# Side-chain recognition between a minibinder and an Inovirus Gp2 family protein

The target was an Inovirus Gp2 family protein from Sneathiella, and the binder was a 68-residue miniprotein. All structures and outcomes described here were predicted by computation, and none was measured.

Target sequence: MKVSHYIHYPEASRFLKAARESKKLGKPVNTLTTVNLEQLGIPPMECSNYLRNSLQKLRKLFERRECPWFVVWVLENSDRNGIHAHILIHRNAPLMNDWREFRTLVLRAFNQPKPPPATIRSCKFRTWFQTYEQSRGNLENYLLKGIRPEVASLFDINATSQGVIYGKRVGWSR

Starting design: MNDKDFTPEERALARADFLDLMRLLSEWSPSGPPEDDDGPGGDADIDEFFQLAYRMSLIAAREELRRQ

A model of the two together, with the target as the first chain:
């Protein structure tokens, strides 16, 4: 089983490329879903497979509703949150306009009809970072300073593990 | 990995790639509730994701410049 201490170039490149390709394919990833696998009680060595199996189930639920499918995901392990996933999902608004329907499908796919509070969350992206940059605000200071201390350490630790991930750390639909 | 350890060229390329990605992700905002069903936390998730995306952009920029 692969053990990942850091995101390396191949993974970073694939993540960035997949997100851009989603737009070219007419399936722009537009929804962020965050899943805290530790708080769901998933053992660390099972998290990657659990996520991949859950996303396979979600794909089938999308396909049954004739919704286009595209996802890009990454696993992180942090002291504060433990192992958790960030999943970029293409949500086709005309076909899946109801936010609660989308959430129901996600919960079903993860076999979590009543998950612990705040363990599976979805949100939309905002454009305020673009506005911030246009005003010549210091985006890098925002990303590195006014952020909770536990998150800021992700950029400061070169020799310290960023948290181990067992198995595949980055993936996307094909 | 520490932002201070990246060169000005690496940071400039990463910033451009990061902003391009954020514009792409923001172009298509689907409708949805004003607030998360599970309570507050959506902004914190977005902030964490942006930091991760920026880190990935830095990693990619370093390798791209190394190959030149």
């Amino acid at each position: 089983m692969k053990v990942s201490h850091y995101i390396h170039y191949p993974e970073a490149s694939r993540f960035l490329k997949a997100a851009r390709e989603s737009k070219k394919l007419g399936k722009p990833v537009n929804t962020l879903t965050t899943v805290n696998l530790e708080q769901l009680g998933i053992p660390p060595m099972e998290c990657s497979n659990y996520l991949r199996n859950s996303l396979q189930k979600l794909r089938k639920l999308f396909e049954r509703r004739e919704c286009p499918w595209f996802v890009v995901w990454v696993l992180e392990n942090s002291d504060r949150n433990g192992i958790h996933a960030h999943i970029l999902i293409h949500r086709n608004a005309p076909l899946m306009n109801d936010w609660r329907e989308f959430r129901t499908l996600v919960l079903r796919a993860f076999n979590q009809p009543k998950p612990p509070p705040a363990t599976i969350r979805s949100c939309k992206f905002r454009t305020w970072f673009q506005t911030y940059e246009q005003s010549r605000g210091n985006l890098e200071n925002y990303l590195l300073k006014g952020i909770r201390p536990e998150v800021a350490s992700l950029f400061d630790i070169n020799a310290t593990s960023q948290g181990v991930i067992y198995g595949k750390r980055v993936g996307w639909s094909r | 990995m520490n932002d201070k350890d990246f060169t000005p060229e690496e940071r400039a390329l990463a910033r451009a790639d990061f902003l391009d990605l954020m514009r792409l992700l923001s172009e298509w905002s689907p409708s949805g509730p004003p607030e998360d069903d599970d309570g507050p936390g959506g902004d914190a998730d977005i902030d964490e994701f942006f930091q991760l995306a920026y880190r990935m952009s830095l990693i990619a920029a370093r390798e791209e410049l190394r190959r030149q």

The binder laid two helices against the target, joined by a long loop. On the first helix, Leu25 rested on target Val29 and Phe125. On the second, Phe49 sat among target Phe15, Leu32, His86, Leu88 and Phe125, and Met56 covered a neighbouring nonpolar patch. Salt bridges linked binder Asp20, Asp43 and Asp45 to target arginines, and binder Arg55 to target Glu76. Every mutation below was made in the binder.

## 1. L24Q and M56L

Leu24, in the first helix, lay against target Arg20 and Lys23, while Met56, in the second, touched target Ile7, Ala12, Phe15 and Val74. Mutating both left predicted binding about the same, and the starting design remained the running best. Gln24 kept target Lys23 and hydrogen-bonded to the backbone of Ala19, whereas Leu56 no longer reached target Val74. A gain and a loss may have cancelled.

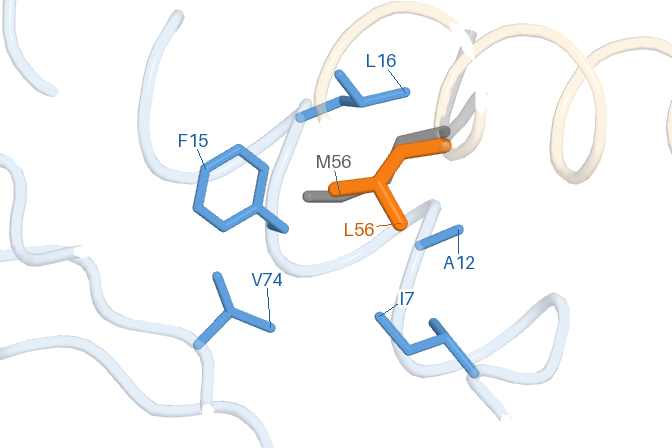
M56L beside target Ile7, Ala12, Phe15, Leu16 and Val74, with the old side chain gray, the new one orange and target residues blue. Here and below, any dashes link polar atoms that lie close in one sampled model; the text goes by what most predictions agree on, which may be fewer bonds.

## 2. E63Y

Glu63, late in the second helix, leaned on target Tyr9. With tyrosine there, predicted binding was far weaker, and the mutation was dropped. The binder could not be placed reliably, so no contacts were available to explain the loss.

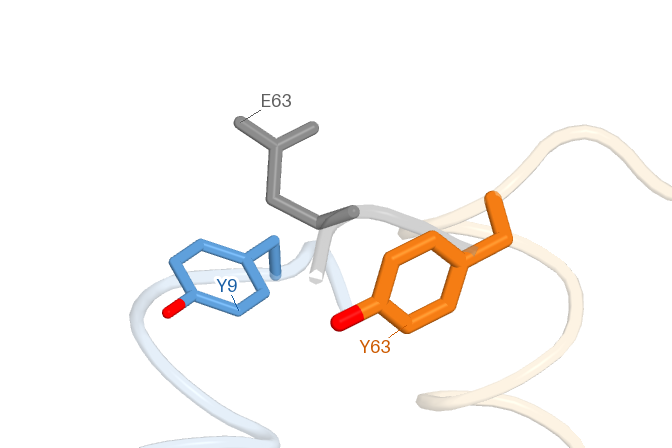
E63Y near target Tyr9, with the candidate laid onto the earlier design's pose.

## 3. D3V

Asp3, in the N-terminal loop, lay against target Leu144. Valine was predicted to strengthen binding, and this candidate became the running best. Val3 packed against target Phe155, and binder Tyr54 gained contact with target Leu139, although hydrogen bonds to target Asn97 and Tyr142 disappeared. A nonpolar side chain probably suited this hydrophobic surface better than a carboxylate, which is costly to withdraw from water.

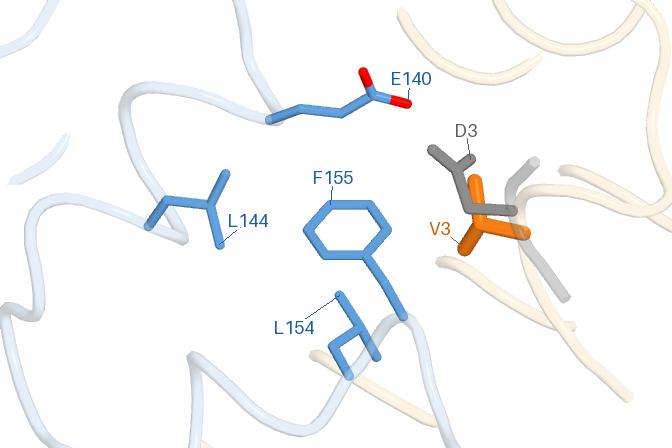
D3V with target Glu140, Leu144, Leu154 and Phe155.

## 4. A60V

Ala60, in the second helix, only grazed target Tyr9 and Leu16. The valine candidate was a better predicted binder, so A60V joined D3V in the running best. Val60 met target Tyr9, Ala12 and Ser13, while binder Met56 reached target Leu16 and binder Asp47 regained its hydrogen bond to target Tyr142. The added methyl groups likely filled space that alanine had left against the target helix.

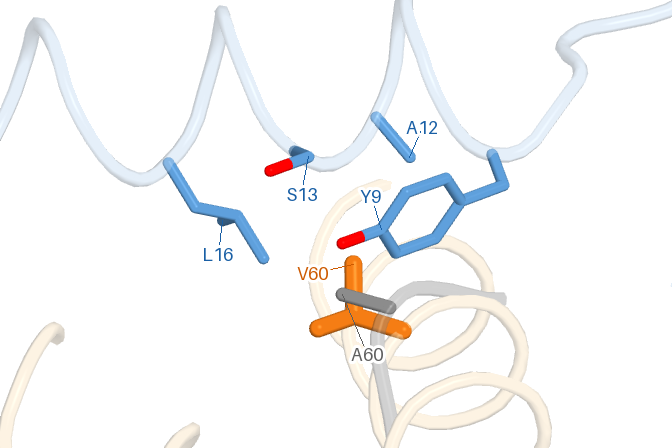
A60V with target Tyr9, Ala12, Ser13 and Leu16.

## 5. W28Q

Trp28, at the end of the first helix, rested on target Pro28. Glutamine made little difference to predicted binding and was not kept. It touched target Lys23 and Pro28 and formed a hydrogen bond to the backbone of Val29, which may have compensated for the missing ring.

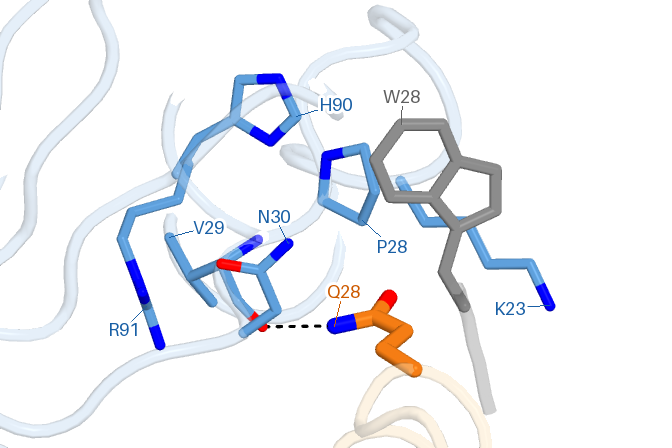
W28Q among target Lys23, Pro28, Val29, Asn30, His90 and Arg91.

## 6. L25F and D45L

Leu25, in the first helix, contacted target Val29 and Phe125. Asp45, in the second, touched target Thr34 and formed a salt bridge with Arg121. Together the mutations were predicted to weaken binding greatly, and neither was retained. No dependable binding arrangement emerged. Crowding by the phenyl ring and removal of the charge pair were both plausible causes, but their effects could not be separated.

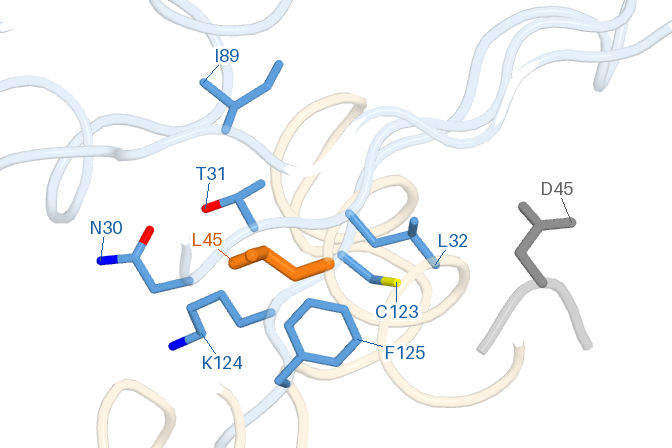
D45L overlaid on the earlier design's pose, with target residues including Leu32, Cys123 and Phe125.

## 7. M56E and I59R

In the running best, Met56 covered target Ile7, Ala12, Phe15 and Leu16, and Ile59, a helical turn away, touched target Tyr9 and Ala12. This candidate was a far poorer predicted binder and was set aside. Glu56 held on to target Ile7 alone, and Arg59 hydrogen-bonded to target Gln162 in place of the earlier packing. The charged side chains probably failed to cover this largely nonpolar patch, though neither was tested alone.

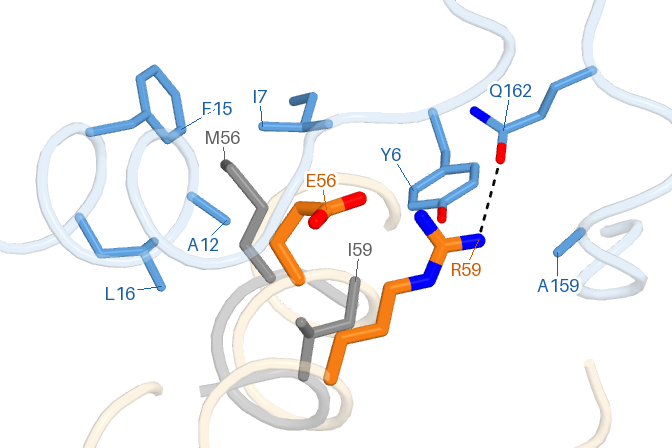
M56E and I59R with target residues including Ile7, Ala12, Phe15, Leu16 and Gln162.

## 8. L21F

Leu21, in the first helix, lay along target Arg20. Predicted binding was essentially unchanged with phenylalanine, and the running best stood. The ring reached target Leu16 and Ala19 as well as Arg20, and binder Asp17 gained a salt bridge to that arginine. The contacts did not explain why this wider footprint brought no benefit.

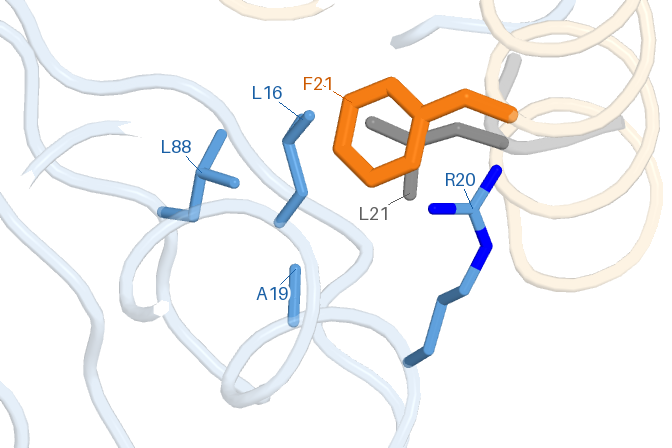
L21F with target Leu16, Ala19, Arg20 and Leu88.

## 9. D38S and E63V

Asp38, in the connecting loop, made only glancing contact with target Trp99, while Glu63 lay on target Tyr9. Predicted binding was much weaker for the double mutant, which was discarded. The binder shifted on the target: Ser38 had no consistent partner, Val63 still touched target Tyr9, and contacts with target Leu139 and Tyr142 were lost. Removing negative charge near a basic target surface may have contributed, but neither mutation could be singled out.

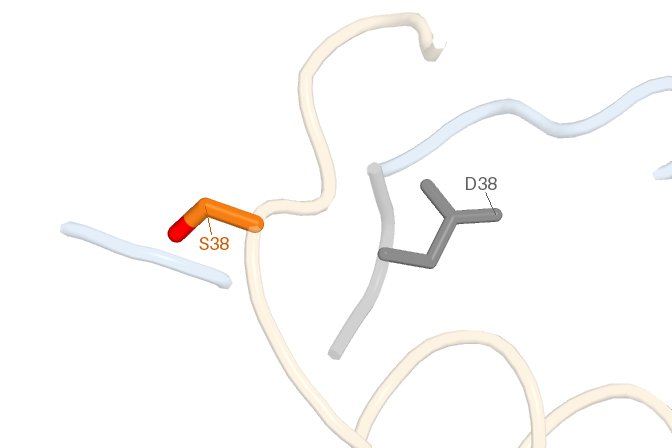
D38S with the old binder laid onto the new pose and no target residue near enough to draw.

## 10. F50L

Phe50, in the second helix, packed against target Phe125 and Trp128. Leucine gave a comparable predicted binder and was not adopted. Leu50 merely brushed target Leu143, but binder Gln51 gained a hydrogen bond to that residue's backbone and binder Val60 reached target Leu16. Such adjustments may have offset the lost aromatic packing.

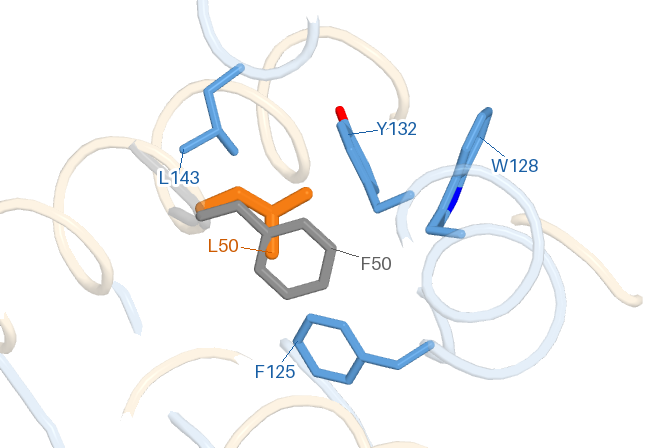
F50L with target Phe125, Trp128, Tyr132 and Leu143.

## 11. F18T and G42A

Phe18, in the first helix, had no persistent target contact in the running best, and Gly42, early in the second, skimmed target Arg121 and Cys123. The pair was predicted to strengthen binding, and both mutations entered the running best.

Thr18 packed against target Leu143 and Ala42 against target Cys123. The binder's N-terminal loop also gained contacts with target Ser153, Ala159 and Thr160, while some aromatic packing on target Phe125 and Trp128 was lost. Alanine favors a helix more than glycine does, and the smaller threonine may have fitted more easily, but either mutation or both could have produced the gain.

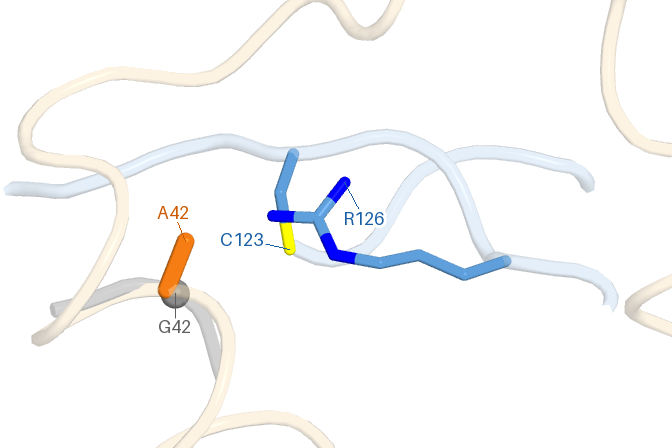
G42A with target Cys123 and Arg126.

## 12. N2L and S26Y

Asn2, in the N-terminal loop, touched target Asp156, and Ser26, in the first helix, hydrogen-bonded to the backbone of target Arg126. The result was a much poorer predicted binder, leaving the running best unchanged. Its position on the target was uncertain. Tyrosine may have been too large for serine's close approach to the backbone, although an effect of Leu2 could not be excluded.

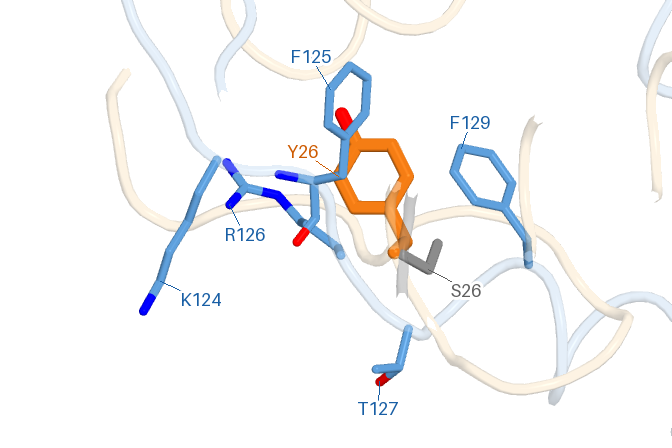
S26Y superimposed on the earlier design's pose, with target Lys124, Phe125, Arg126, Thr127 and Phe129.

## 13. N2W

Here Asn2, the neighbour of target Asp156, was mutated alone. Predicted binding stayed about level, so asparagine was retained. Trp2 spread across target Asp156, Ile157 and Asn158, while distant binder Arg67 lost its hydrogen bond to target Tyr9. Position 2 apparently had room for bulk, which cast more suspicion on S26Y in the preceding candidate without settling the matter.

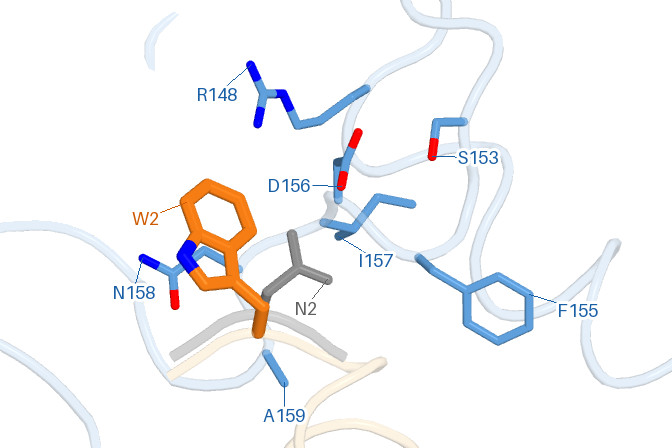
N2W with target residues including Phe155, Asp156, Ile157 and Asn158.

## 14. D38P and E64L

By now Asp38, in the connecting loop, formed a salt bridge with target Arg121, whereas Glu64, in the second helix, scarcely reached target Tyr9. Replacing both was predicted to weaken binding sharply, and the candidate was not carried forward. No trustworthy model of the complex resulted. Proline would remove the salt bridge and restrict the loop, and leucine would remove another negative charge, but the cause remained unresolved.

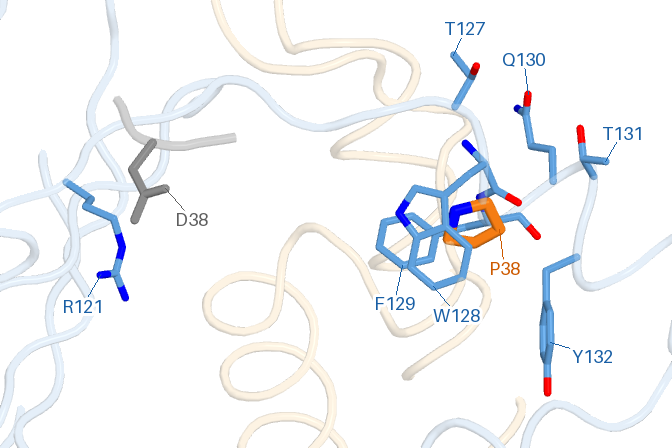
D38P laid onto the earlier design's pose, with target residues including Arg121, Trp128 and Phe129.

## 15. Q51Y

Gln51, midway along the second helix, hydrogen-bonded to the backbone of target Tyr142 and touched Leu143 and Lys145. Tyrosine had no appreciable effect on predicted binding and was not kept. Its ring lay against target Leu139 and Tyr142, while binder Leu19 lost its own contact with target Leu139. One set of interactions seemed to have been traded for another.

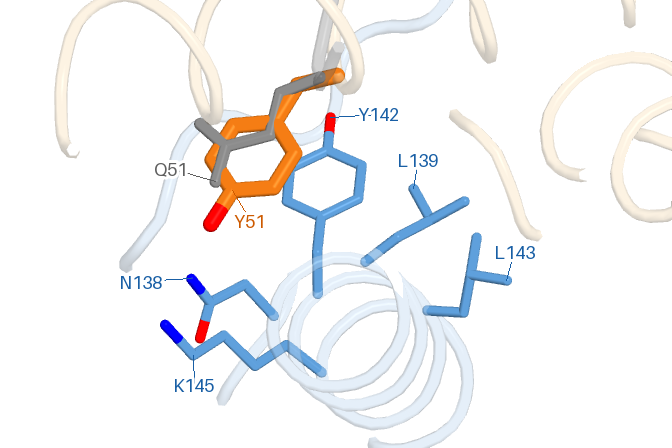
Q51Y with target Asn138, Leu139, Tyr142, Leu143 and Lys145.

## 16. Q51A

The same Gln51, in contact with target Tyr142, Leu143 and Lys145, was shortened to alanine. Predicted binding was again similar, and the running best held. Ala51 touched target Leu154 and Phe155, and binder Tyr54 also reached Phe155, while binder Val3, Lys4 and Thr18 gave up some packing. Since both a larger and a smaller residue were tolerated, glutamine's hydrogen bond was probably dispensable.

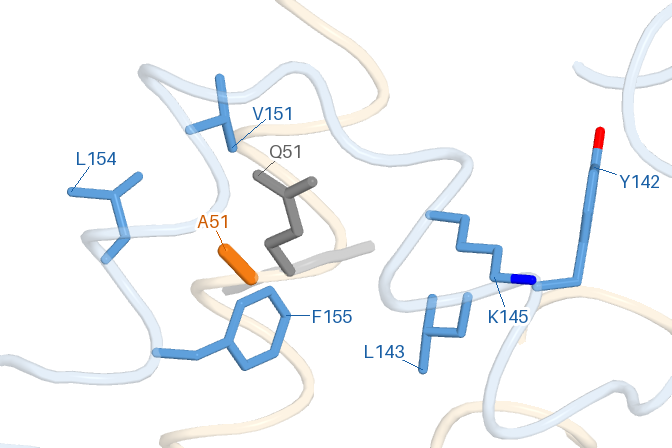
Q51A with target Tyr142, Leu143, Lys145, Val151, Leu154 and Phe155.

## The resulting design

The best design overall was candidate 11, carrying D3V, F18T, G42A and A60V. Its predicted binding was far stronger than that of the starting design, and its interface was modelled with confidence.

Final sequence: MNVKDFTPEERALARADTLDLMRLLSEWSPSGPPEDDDGPGADADIDEFFQLAYRMSLIVAREELRRQ

Part of the binder's connecting loop formed a short strand, with Glu35 and Asp37 pairing with the backbone of target Lys124 and Ser122. At the N-terminus, binder Met1 and Val3 made backbone hydrogen bonds with target Ala159 and Ile157.

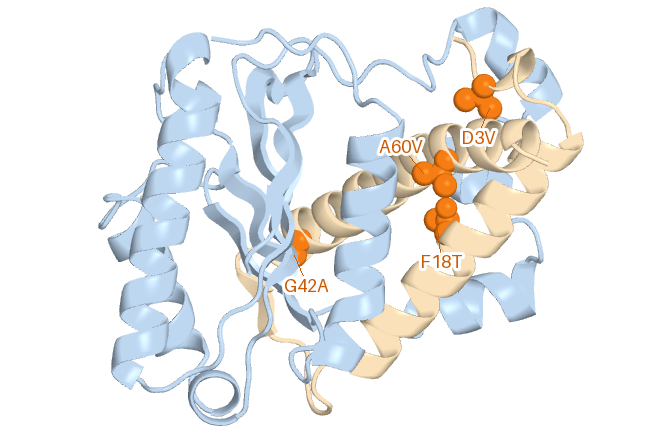
The whole final complex, with the target pale blue, the binder pale orange and side chains that differ from the start as orange spheres.

## What this target wants from a binder

The predictions favored a nonpolar face on the binder's second helix, with Phe49 beside target Phe15 and Leu32, and positions 56, 59 and 60 covering the stretch from target Ile7 to Leu16. Compact hydrophobic residues had the clearest support, since valine at binder positions 3 and 60 each helped as a single mutation. Thr18 and Ala42 were favored as a pair.

Around this packing, the favored designs kept binder Leu25, a small hydrogen-bonding Ser26, and aspartates at 38, 43 and 45, which in the final model faced target Arg121 and Arg126. Binder positions 2, 21, 28, 50 and 51 tolerated the single mutations tried, without predicted gain even where contacts were added.

The predictions disfavored tyrosine in place of binder Glu63 and the joint introduction of charge at 56 and 59. They also argued against removing the acids at 38 and 45 or placing aromatic rings at 25 and 26, although those cautions rested on paired mutations alone.